# Fitting an antibody Fv to a helical MazG surface

The site on this MazG nucleotide pyrophosphohydrolase domain-containing protein from Ruminococcus mixes charged, polar and hydrophobic side chains on a mostly helical surface. A binder has to cover the nonpolar parts while replacing the water it strips from the polar ones.

Target sequence: MTDKQEAAIGQIVRHYTYDQQRDVAVEECAEFIQAVCKCKRGKKGAFENLKEEVADVLIMAEQMRQYIGAETVDQIINQKLKRQLDRIMTEGRTKT

Starting Fv: VH: EVKLVESEGGLVQPGSSMKFSCTASGFDLDDYIMAWVRQVPGKGLEWVANILAGFGKTDYLDSLKSRFIISRDNAKNILYLQMSSLKSEDTATYYCARDSGTKPMSYWGQGTTLTVSS VL: DIVMTQSQKFMSTSVGDRVSVTCKASQNILPGVAWYQQKPGQSPKALIYSASNRHSGVPDRFTGSGSGTDFTLTINNVQSEDLAYFCQQTFNIPLTFGGGTKLEIK

Predicted structure:
């Protein structure tokens, strides 16, 4: 998310309610799952639709991040990324 | 430097109209959510209205939306609050504030006082 | 509308004390709370957003905590000034404020 995108999303969360946007987030996640399944089956136009559904999920995830506590979510993201990168480095050391 | 300066307050009679302005410097008004918040003497703060960045969608406290209008002039970088059919309960200090969604109301003006008295 | 209740309107304290100011929301608002300080004759100053995050330049003697409905601003090493503290819910418009808590220094 760019700073400009984050600010634009801040306006959306100010205007709507958590309950409304939570329910939209669930819907967009379901549409993303459907889009992935269509790509696996090779449906016509599926990859272009997948791009749109990824954007929708990212927008809804950012709304949830702002409602829940952006800094707390960011700390959790950083911890998870560090853990995953540490696992990759350890895998390289043990695969001799 | 971010700065917000409200226009001069006043004493008006019930039923009158009044318009406050808030001059912003150090940032562009249309990049942020702008808000009006009022403080009744000896009481708490009350959010009055906001105007979103970009297209400028407005939101109001329900009890005030028939009488109060928030607007802005992006070219002059001025936020406005138009108040009509004023009542004694509208007596308050009015603040303009910048809201960023995640860090709400981080910048406030100095306040301007409206007195509605017969 | 979400009601924010600060049950203690006044609190007596002394310089150097640790004081907790509380705020209760009428519904679950996750961490959607901001805290403000107001000196007499001045505009409010933002201290805390999202229940626990300090604004830039705010001393670490101010600590916010809580989620859901019960929120606390903890002030360590209380200073010699009479100050008021307000909570605000930032969850849904209208962005309602608590009634405020005024510290009275003995």
């Amino acid at each position: 998310m760019t700073d400009k995108q984050e600010a634009a999303i801040g306006q959306i969360v100010r205007h709507y309610t958590y309950d409304q946007q939570r329910d939209v987030a669930v819907e967009e996640c379901a549409e993303f799952i459907q889009a992935v399944c269509k790509c696996k089956r090779g449906k016509k136009g599926a990859f272009e639709n997948l791009k749109e559904e990824v954007a929708d999920v990212l927008i809804m995830a950012e709304q949830m991040r702002q409602y829940i506590g952006a800094e707390t979510v960011d700390q959790i993201i950083n911890q998870k990324l560090k853990r995953q990168l540490d696992r990759i480095m350890t895998e390289g050391r043990t695969k001799t | 430097e971010v700065k917000l300066v409200e226009s001069e307050g006043g004493l008006v009679q019930p039923g009158s109209s009044m318009k406050f302005s808030c001059t912003a410097s150090g940032f562009d008004l249309d990049d942020y959510i702008m808000a009006w918040v009022r403080q009744v003497p000896g009481k708490g703060l009350e959010w009055v209205a906001n105007i979103l960045a970009g297209f400028g969608k407005t939101d109001y406290l329900d009890s005030l939306k028939s009488r109060f209008i928030i607007s802005r002039d992006n070219a002059k970088n001025i936020l406005y609050l138009q108040m009509s059919s004023l009542k004694s309960e509208d007596t308050a200090t009015y603040y303009c504030a910048r809201d960023s969604g995640t860090k709400p109301m981080s910048y406030w003006g100095q306040g301007t006082t409206l007195t509605v008295s017969s | 509308d979400i009601v924010m209740t600060q049950s203690q309107k006044f609190m007596s304290t002394s310089v150097g004390d640790r004081v907790s100011v509380t705020c209760k929301a009428s519904q679950n608002i996750l961490p959607g709370v901001a805290w403000y300080q107001q000196k007499p004759g001045q505009s409010p100053k933002a201290l805390i957003y999202s229940a626990s995050n300090r604004h830039s330049g705010v001393p670490d003697r101010f600590t916010g905590s809580g989620s859901g409905t019960d929120f606390t601003l903890t002030i360590n090493n209380v200073q010699s000034e009479d100050l008021a503290y307000f909570c605000q819910q930032t969850f849904n418009i209208p962005l309602t404020f608590g009634g405020g808590t005024k510290l009275e220094i003995k």

HC and LC denote the binder's heavy and light chains, each numbered sequentially. Nothing here is measured: structures and outcomes alike are computed predictions. Each candidate is made from the parent, the best design so far.

## The surface around target Arg14

Candidate 1 changes HC Ile33 to Ala and LC Asn92 to Arg. The isoleucine rests against target Gln11 and Arg14, the asparagine against target Thr17. Relative to the parent, the pair weakens the predicted association and is dropped. No reliable pose emerges, and the two effects cannot be separated.

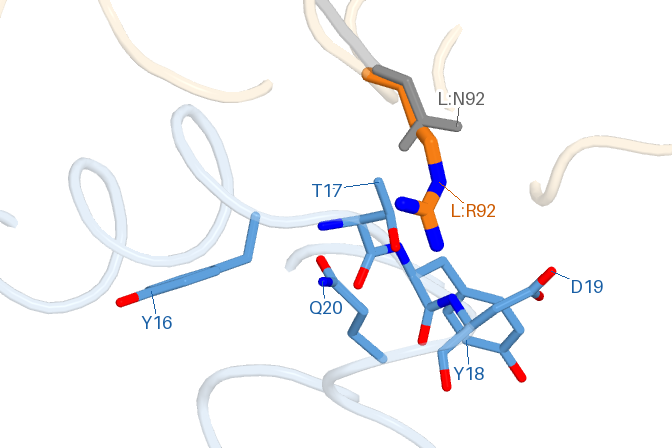
LC Asn92 to Arg, overlaid on the parent's pose near target Thr17 and Tyr18, with the old side chain gray, the new orange and target residues blue. Only one of the repeated predictions is pictured each time, with dashes for its possible hydrogen bonds; the text goes by what most predictions agree on, which may be fewer bonds.

Candidate 2 changes HC Gly101 to Pro in CDR-H3, where the glycine makes a backbone hydrogen bond to target Arg14. The model says this strengthens the interface, and the change is kept. Proline packs against target Gly10, Val13 and Arg14, while HC Ser100 gains a backbone hydrogen bond to that arginine. The ring probably adds contact surface and stiffens the loop.

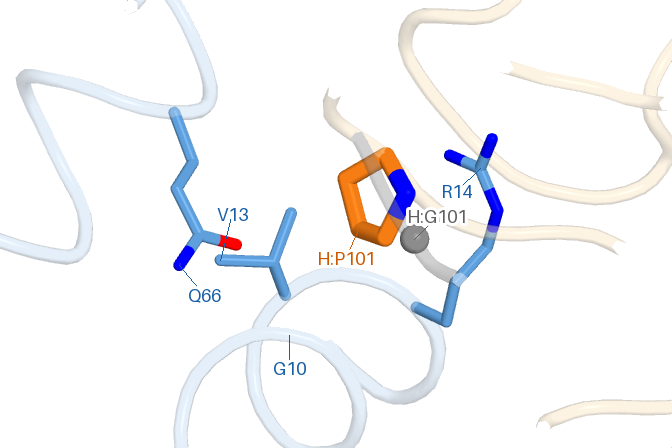
HC Gly101 to Pro beside target Gly10, Val13 and Arg14.

Candidate 3 changes HC Ile33 to Glu, replacing the side chain against target Gln11 and Arg14. Predicted affinity turns out far lower, with no dependable pose, so isoleucine stays. Despite the nearby arginine, the spot seems to favor nonpolar packing over a carboxylate, which is costly to bury.

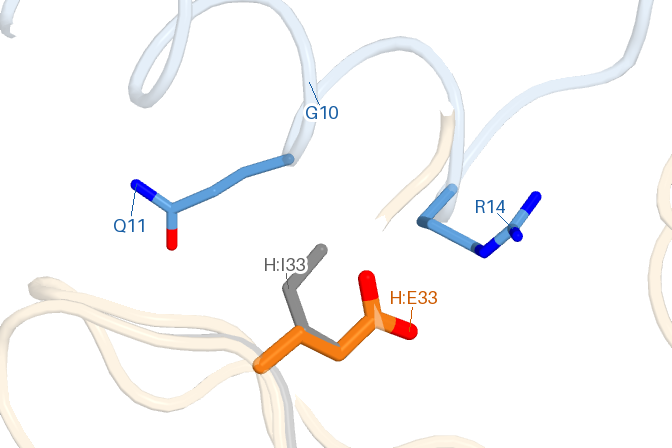
HC Ile33 to Glu, overlaid on the parent's pose near target Gln11 and Arg14.

## Target Glu71, Gln11 and the light-chain contacts

Candidate 4 changes LC Tyr49 to Phe. This framework tyrosine touches and hydrogen-bonds to target Glu71. The predicted association is about the same, and the parent stands. Phenylalanine keeps the packing without the hydrogen bond, suggesting that the hydroxyl adds little.

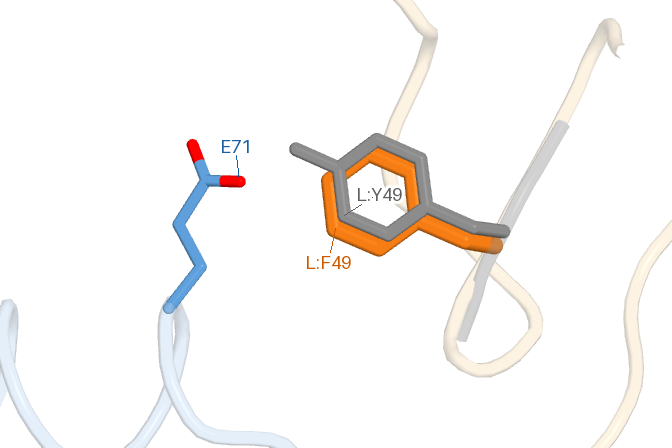
LC Tyr49 to Phe beside target Glu71.

Candidate 5 changes HC Leu52 to His and LC Leu95 to Trp. The leucines contact target Gln11 and Arg14, respectively. The model says the pair greatly weakens the interface, and neither is kept. Added polarity or crowding could be responsible, but there is no trustworthy pose to inspect.

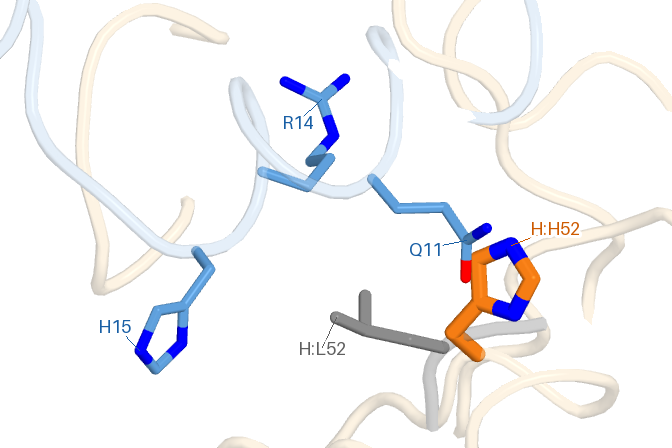
HC Leu52 to His, overlaid on the parent's pose near target Gln11, Arg14 and His15.

Candidate 6 changes LC Leu30 to Thr in CDR-L1, where leucine lies against target Tyr18. Predicted affinity is far lower, and the change is discarded. The complex cannot be placed with confidence; plausibly, threonine is too short and polar to cover the aromatic ring.

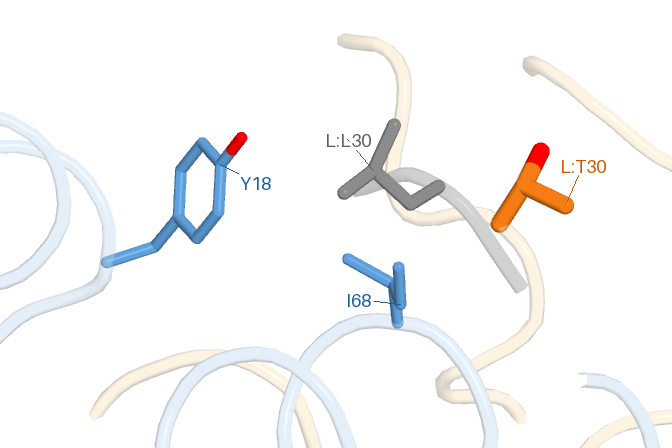
LC Leu30 to Thr near target Tyr18 and Ile68.

Candidate 7 changes LC Tyr49 to Ala, removing the ring that meets target Glu71. This hardly alters the predicted association, and the parent stays. Alanine makes no lasting contact, and HC Asp59 loses its hydrogen bond to target His15. Even the ring appears dispensable.

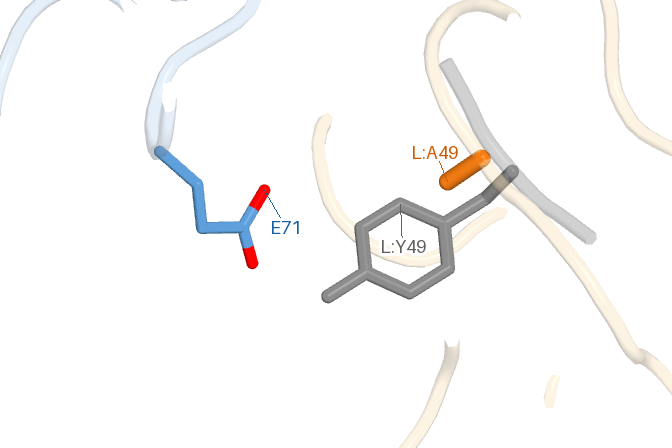
LC Tyr49 to Ala near target Glu71.

## The patch around target Tyr18 and Ile68

Candidate 8 changes LC Leu30 to Phe and LC Pro31 to Gln. The old residues touch target Tyr18 and Ile68, respectively. The modelled interface strengthens, and both changes carry forward. Phenylalanine spans target Tyr18 and Ile68, while glutamine hydrogen-bonds to target Thr72 and, backbone to backbone, to Ile68. LC Ile93 also picks up contact with target Arg14. Broader hydrophobic cover and the new hydrogen bonds may both help; neither change is tested alone.

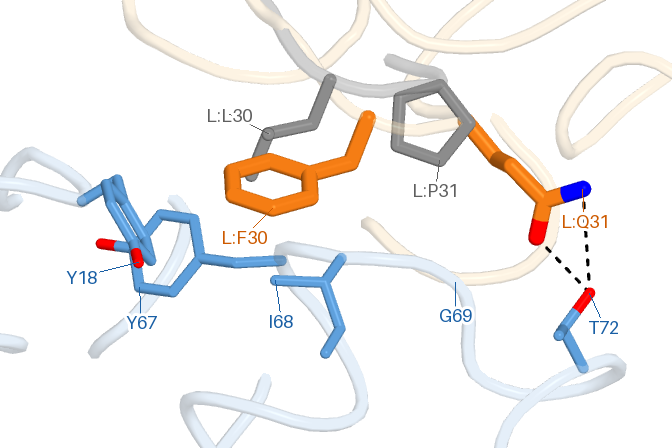
LC Leu30 to Phe and LC Pro31 to Gln beside target Tyr18, Ile68 and Thr72.

Candidate 9 changes LC Gln31 to Tyr, replacing the hydrogen-bond partner of target Ile68 and Thr72. Predicted affinity is essentially unchanged, so glutamine remains. Tyrosine keeps the backbone bond and packs against both residues, while HC Thr102 reaches target Ala70. This packing may offset the lost bond to target Thr72.

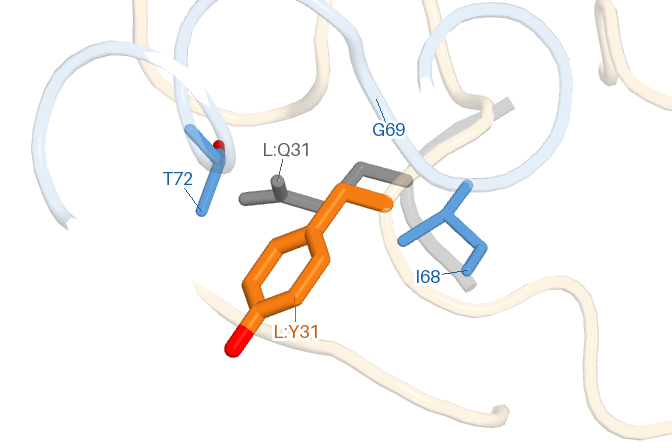
LC Gln31 to Tyr beside target Ile68 and Thr72.

Candidate 10 changes LC Asn92 to Arg alone. In this parent, the asparagine touches target Thr17 and hydrogen-bonds to the backbone of target Tyr18. The predicted association weakens, and the change is dropped. Arginine retains only the Thr17 contact. HC Asp59 also loses target His15, and HC Ser100 and Pro101 lose target Arg14. The longer side chain probably fits poorly and shifts the Fv.

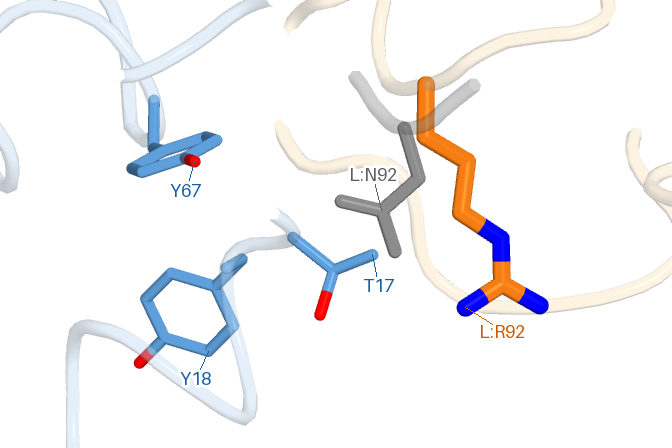
LC Asn92 to Arg near target Thr17, Tyr18 and Tyr67.

## CDR-H3 and the surrounding contacts

Candidate 11 changes HC Ser100 to Trp, where serine makes a backbone hydrogen bond to target Arg14. The model leaves the interface about as strong, and serine stays. Tryptophan instead lies against target Ala7 and Gln11, while HC Ile33 loses the latter. Gains and losses seem to cancel.

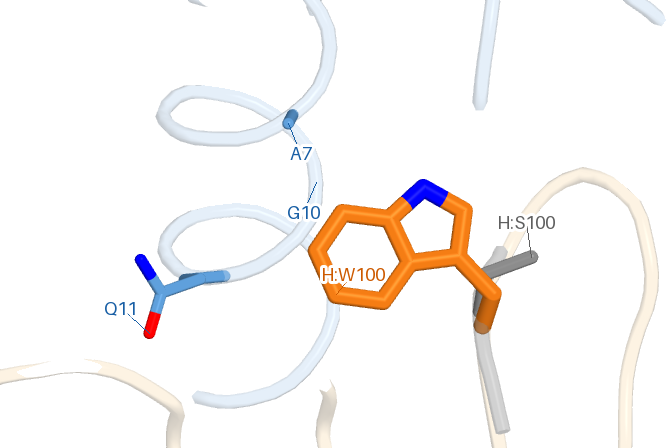
HC Ser100 to Trp beside target Ala7, Gly10 and Gln11.

Candidate 12 changes HC Thr102 to Ser, trimming a side chain that touches target Gln66. Expected affinity is much the same, and the parent stands. Serine has no stable contact, and HC Pro101 loses target Arg14, suggesting that both contacts are minor.

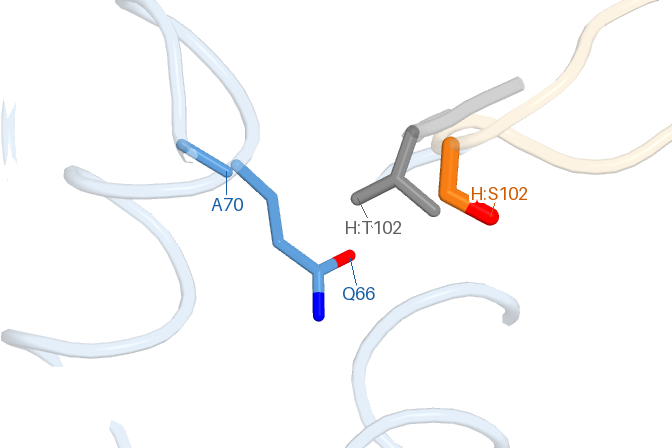
HC Thr102 to Ser near target Gln66 and Ala70.

Candidate 13 changes HC Ile33 to Asn and LC Leu95 to Gln. Both old residues contact target Arg14, and the isoleucine also meets target Gln11. The pair sharply weakens the predicted association and is discarded. No convincing pose results. The amides may spoil nonpolar packing around the arginine, though their individual shares are unknown.

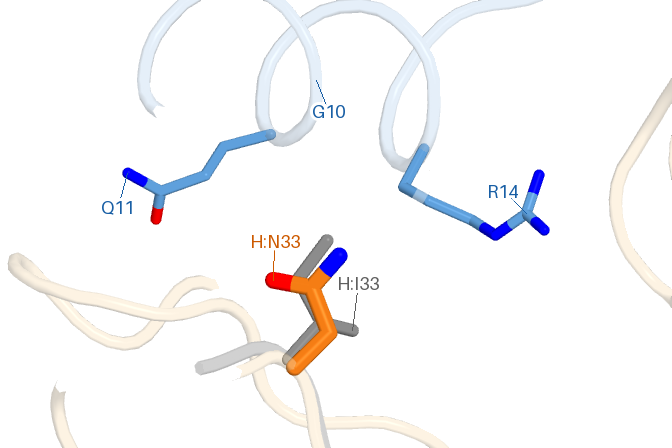
HC Ile33 to Asn, overlaid on the parent's pose near target Gln11 and Arg14.

Candidate 14 changes LC Tyr49 to Asp, where tyrosine now only grazes target Glu71. Modelled interface strength holds roughly steady, and tyrosine stays. Aspartate makes no persistent contact, which may explain why its like charge is tolerated. LC Gln31 gains packing against target Thr72.

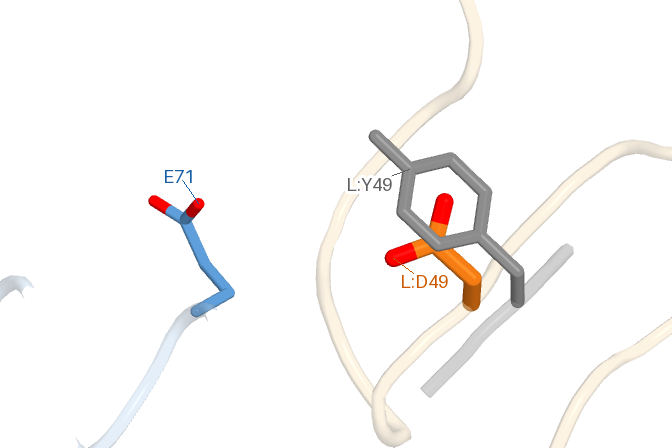
LC Tyr49 to Asp near target Glu71.

## CDR-H2 and the target's N-terminal helix

Candidate 15 changes HC Lys57 to Ile, where lysine leans on target His15. Predicted affinity turns out higher, and this becomes the parent. HC Ile57 makes a backbone hydrogen bond to target Gln11, and HC Asn50 gains a hydrogen bond to that glutamine as HC Ala53 loses its own. HC Asp30 forms a salt bridge with target Lys4, and HC Ile33 moves from target Gln11 and Arg14 to Ala7. The gain likely reflects a reseated helix; the contacts do not explain why isoleucine prompts it.

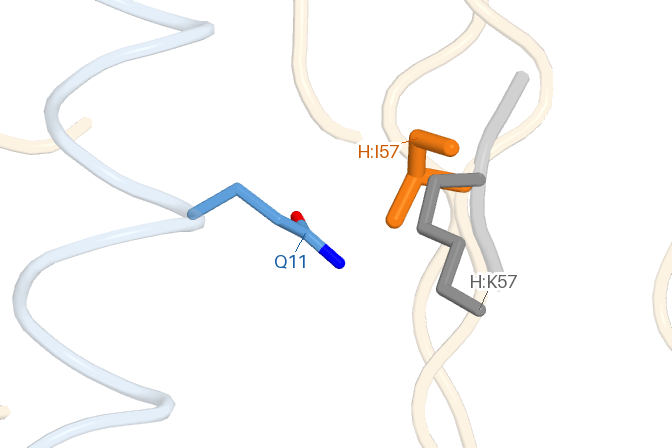
HC Lys57 to Ile near target Gln11, with the old binder overlaid on the new pose.

Candidate 16 changes HC Gly54 to Glu, where glycine just brushes target Lys4. The predicted association is about the same, and glycine stays. Glutamate packs against the lysine without a salt bridge. HC Asp31 replaces HC Phe55 against that lysine, and HC Ile33 regains target Gln11, apparently an even exchange.

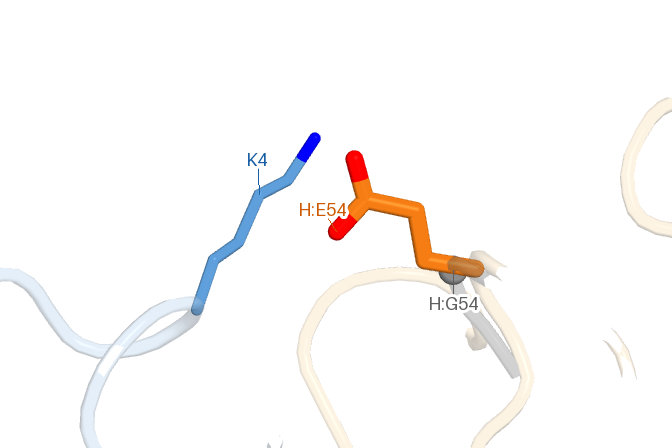
HC Gly54 to Glu beside target Lys4.

## The whole interface

Candidate 15 is the best overall, carrying HC Lys57 to Ile, HC Gly101 to Pro, LC Leu30 to Phe and LC Pro31 to Gln. It is predicted to bind far better than the start, with moderate confidence in the interface.

Final Fv: VH: EVKLVESEGGLVQPGSSMKFSCTASGFDLDDYIMAWVRQVPGKGLEWVANILAGFGITDYLDSLKSRFIISRDNAKNILYLQMSSLKSEDTATYYCARDSPTKPMSYWGQGTTLTVSS VL: DIVMTQSQKFMSTSVGDRVSVTCKASQNIFQGVAWYQQKPGQSPKALIYSASNRHSGVPDRFTGSGSGTDFTLTINNVQSEDLAYFCQQTFNIPLTFGGGTKLEIK

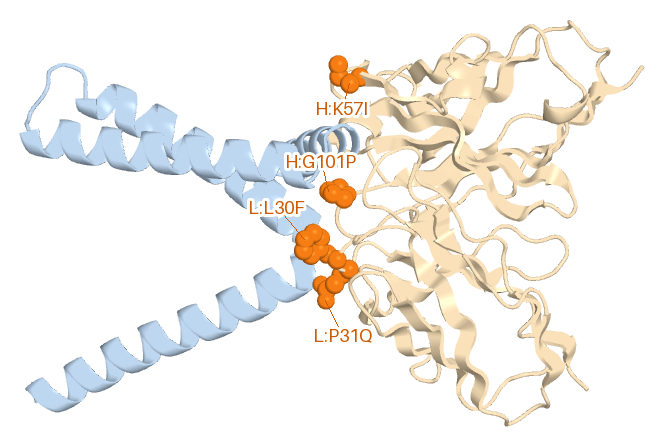
The final complex, with the target pale blue, the binder pale orange and side chains that differ from the start as orange spheres.

The predictions favor surrounding target Arg14 with an acid (HC Asp99, never varied), backbone hydrogen bonds and aliphatic packing (LC Ile93 and Leu95). Along the same helix, they favor nonpolar HC Ile33, Leu52, Ile57 and Pro101, with polar HC Asn50 and Asp59 meeting target Gln11. Target Tyr18 and Ile68 suit the pairing of aromatic LC Phe30 with a backbone hydrogen-bonding residue, Gln or Tyr, at LC 31. A compact amide at LC 92 suits the nearby target backbone.

The predictions disfavor Glu at HC 33, Thr at LC 30 and Arg at LC 92. Polar or bulky replacements at HC 52 and LC 95 are suspect, though seen only in paired changes. LC 49 is permissive, and the changes tried at HC 54, 100 and 102 make little predicted difference.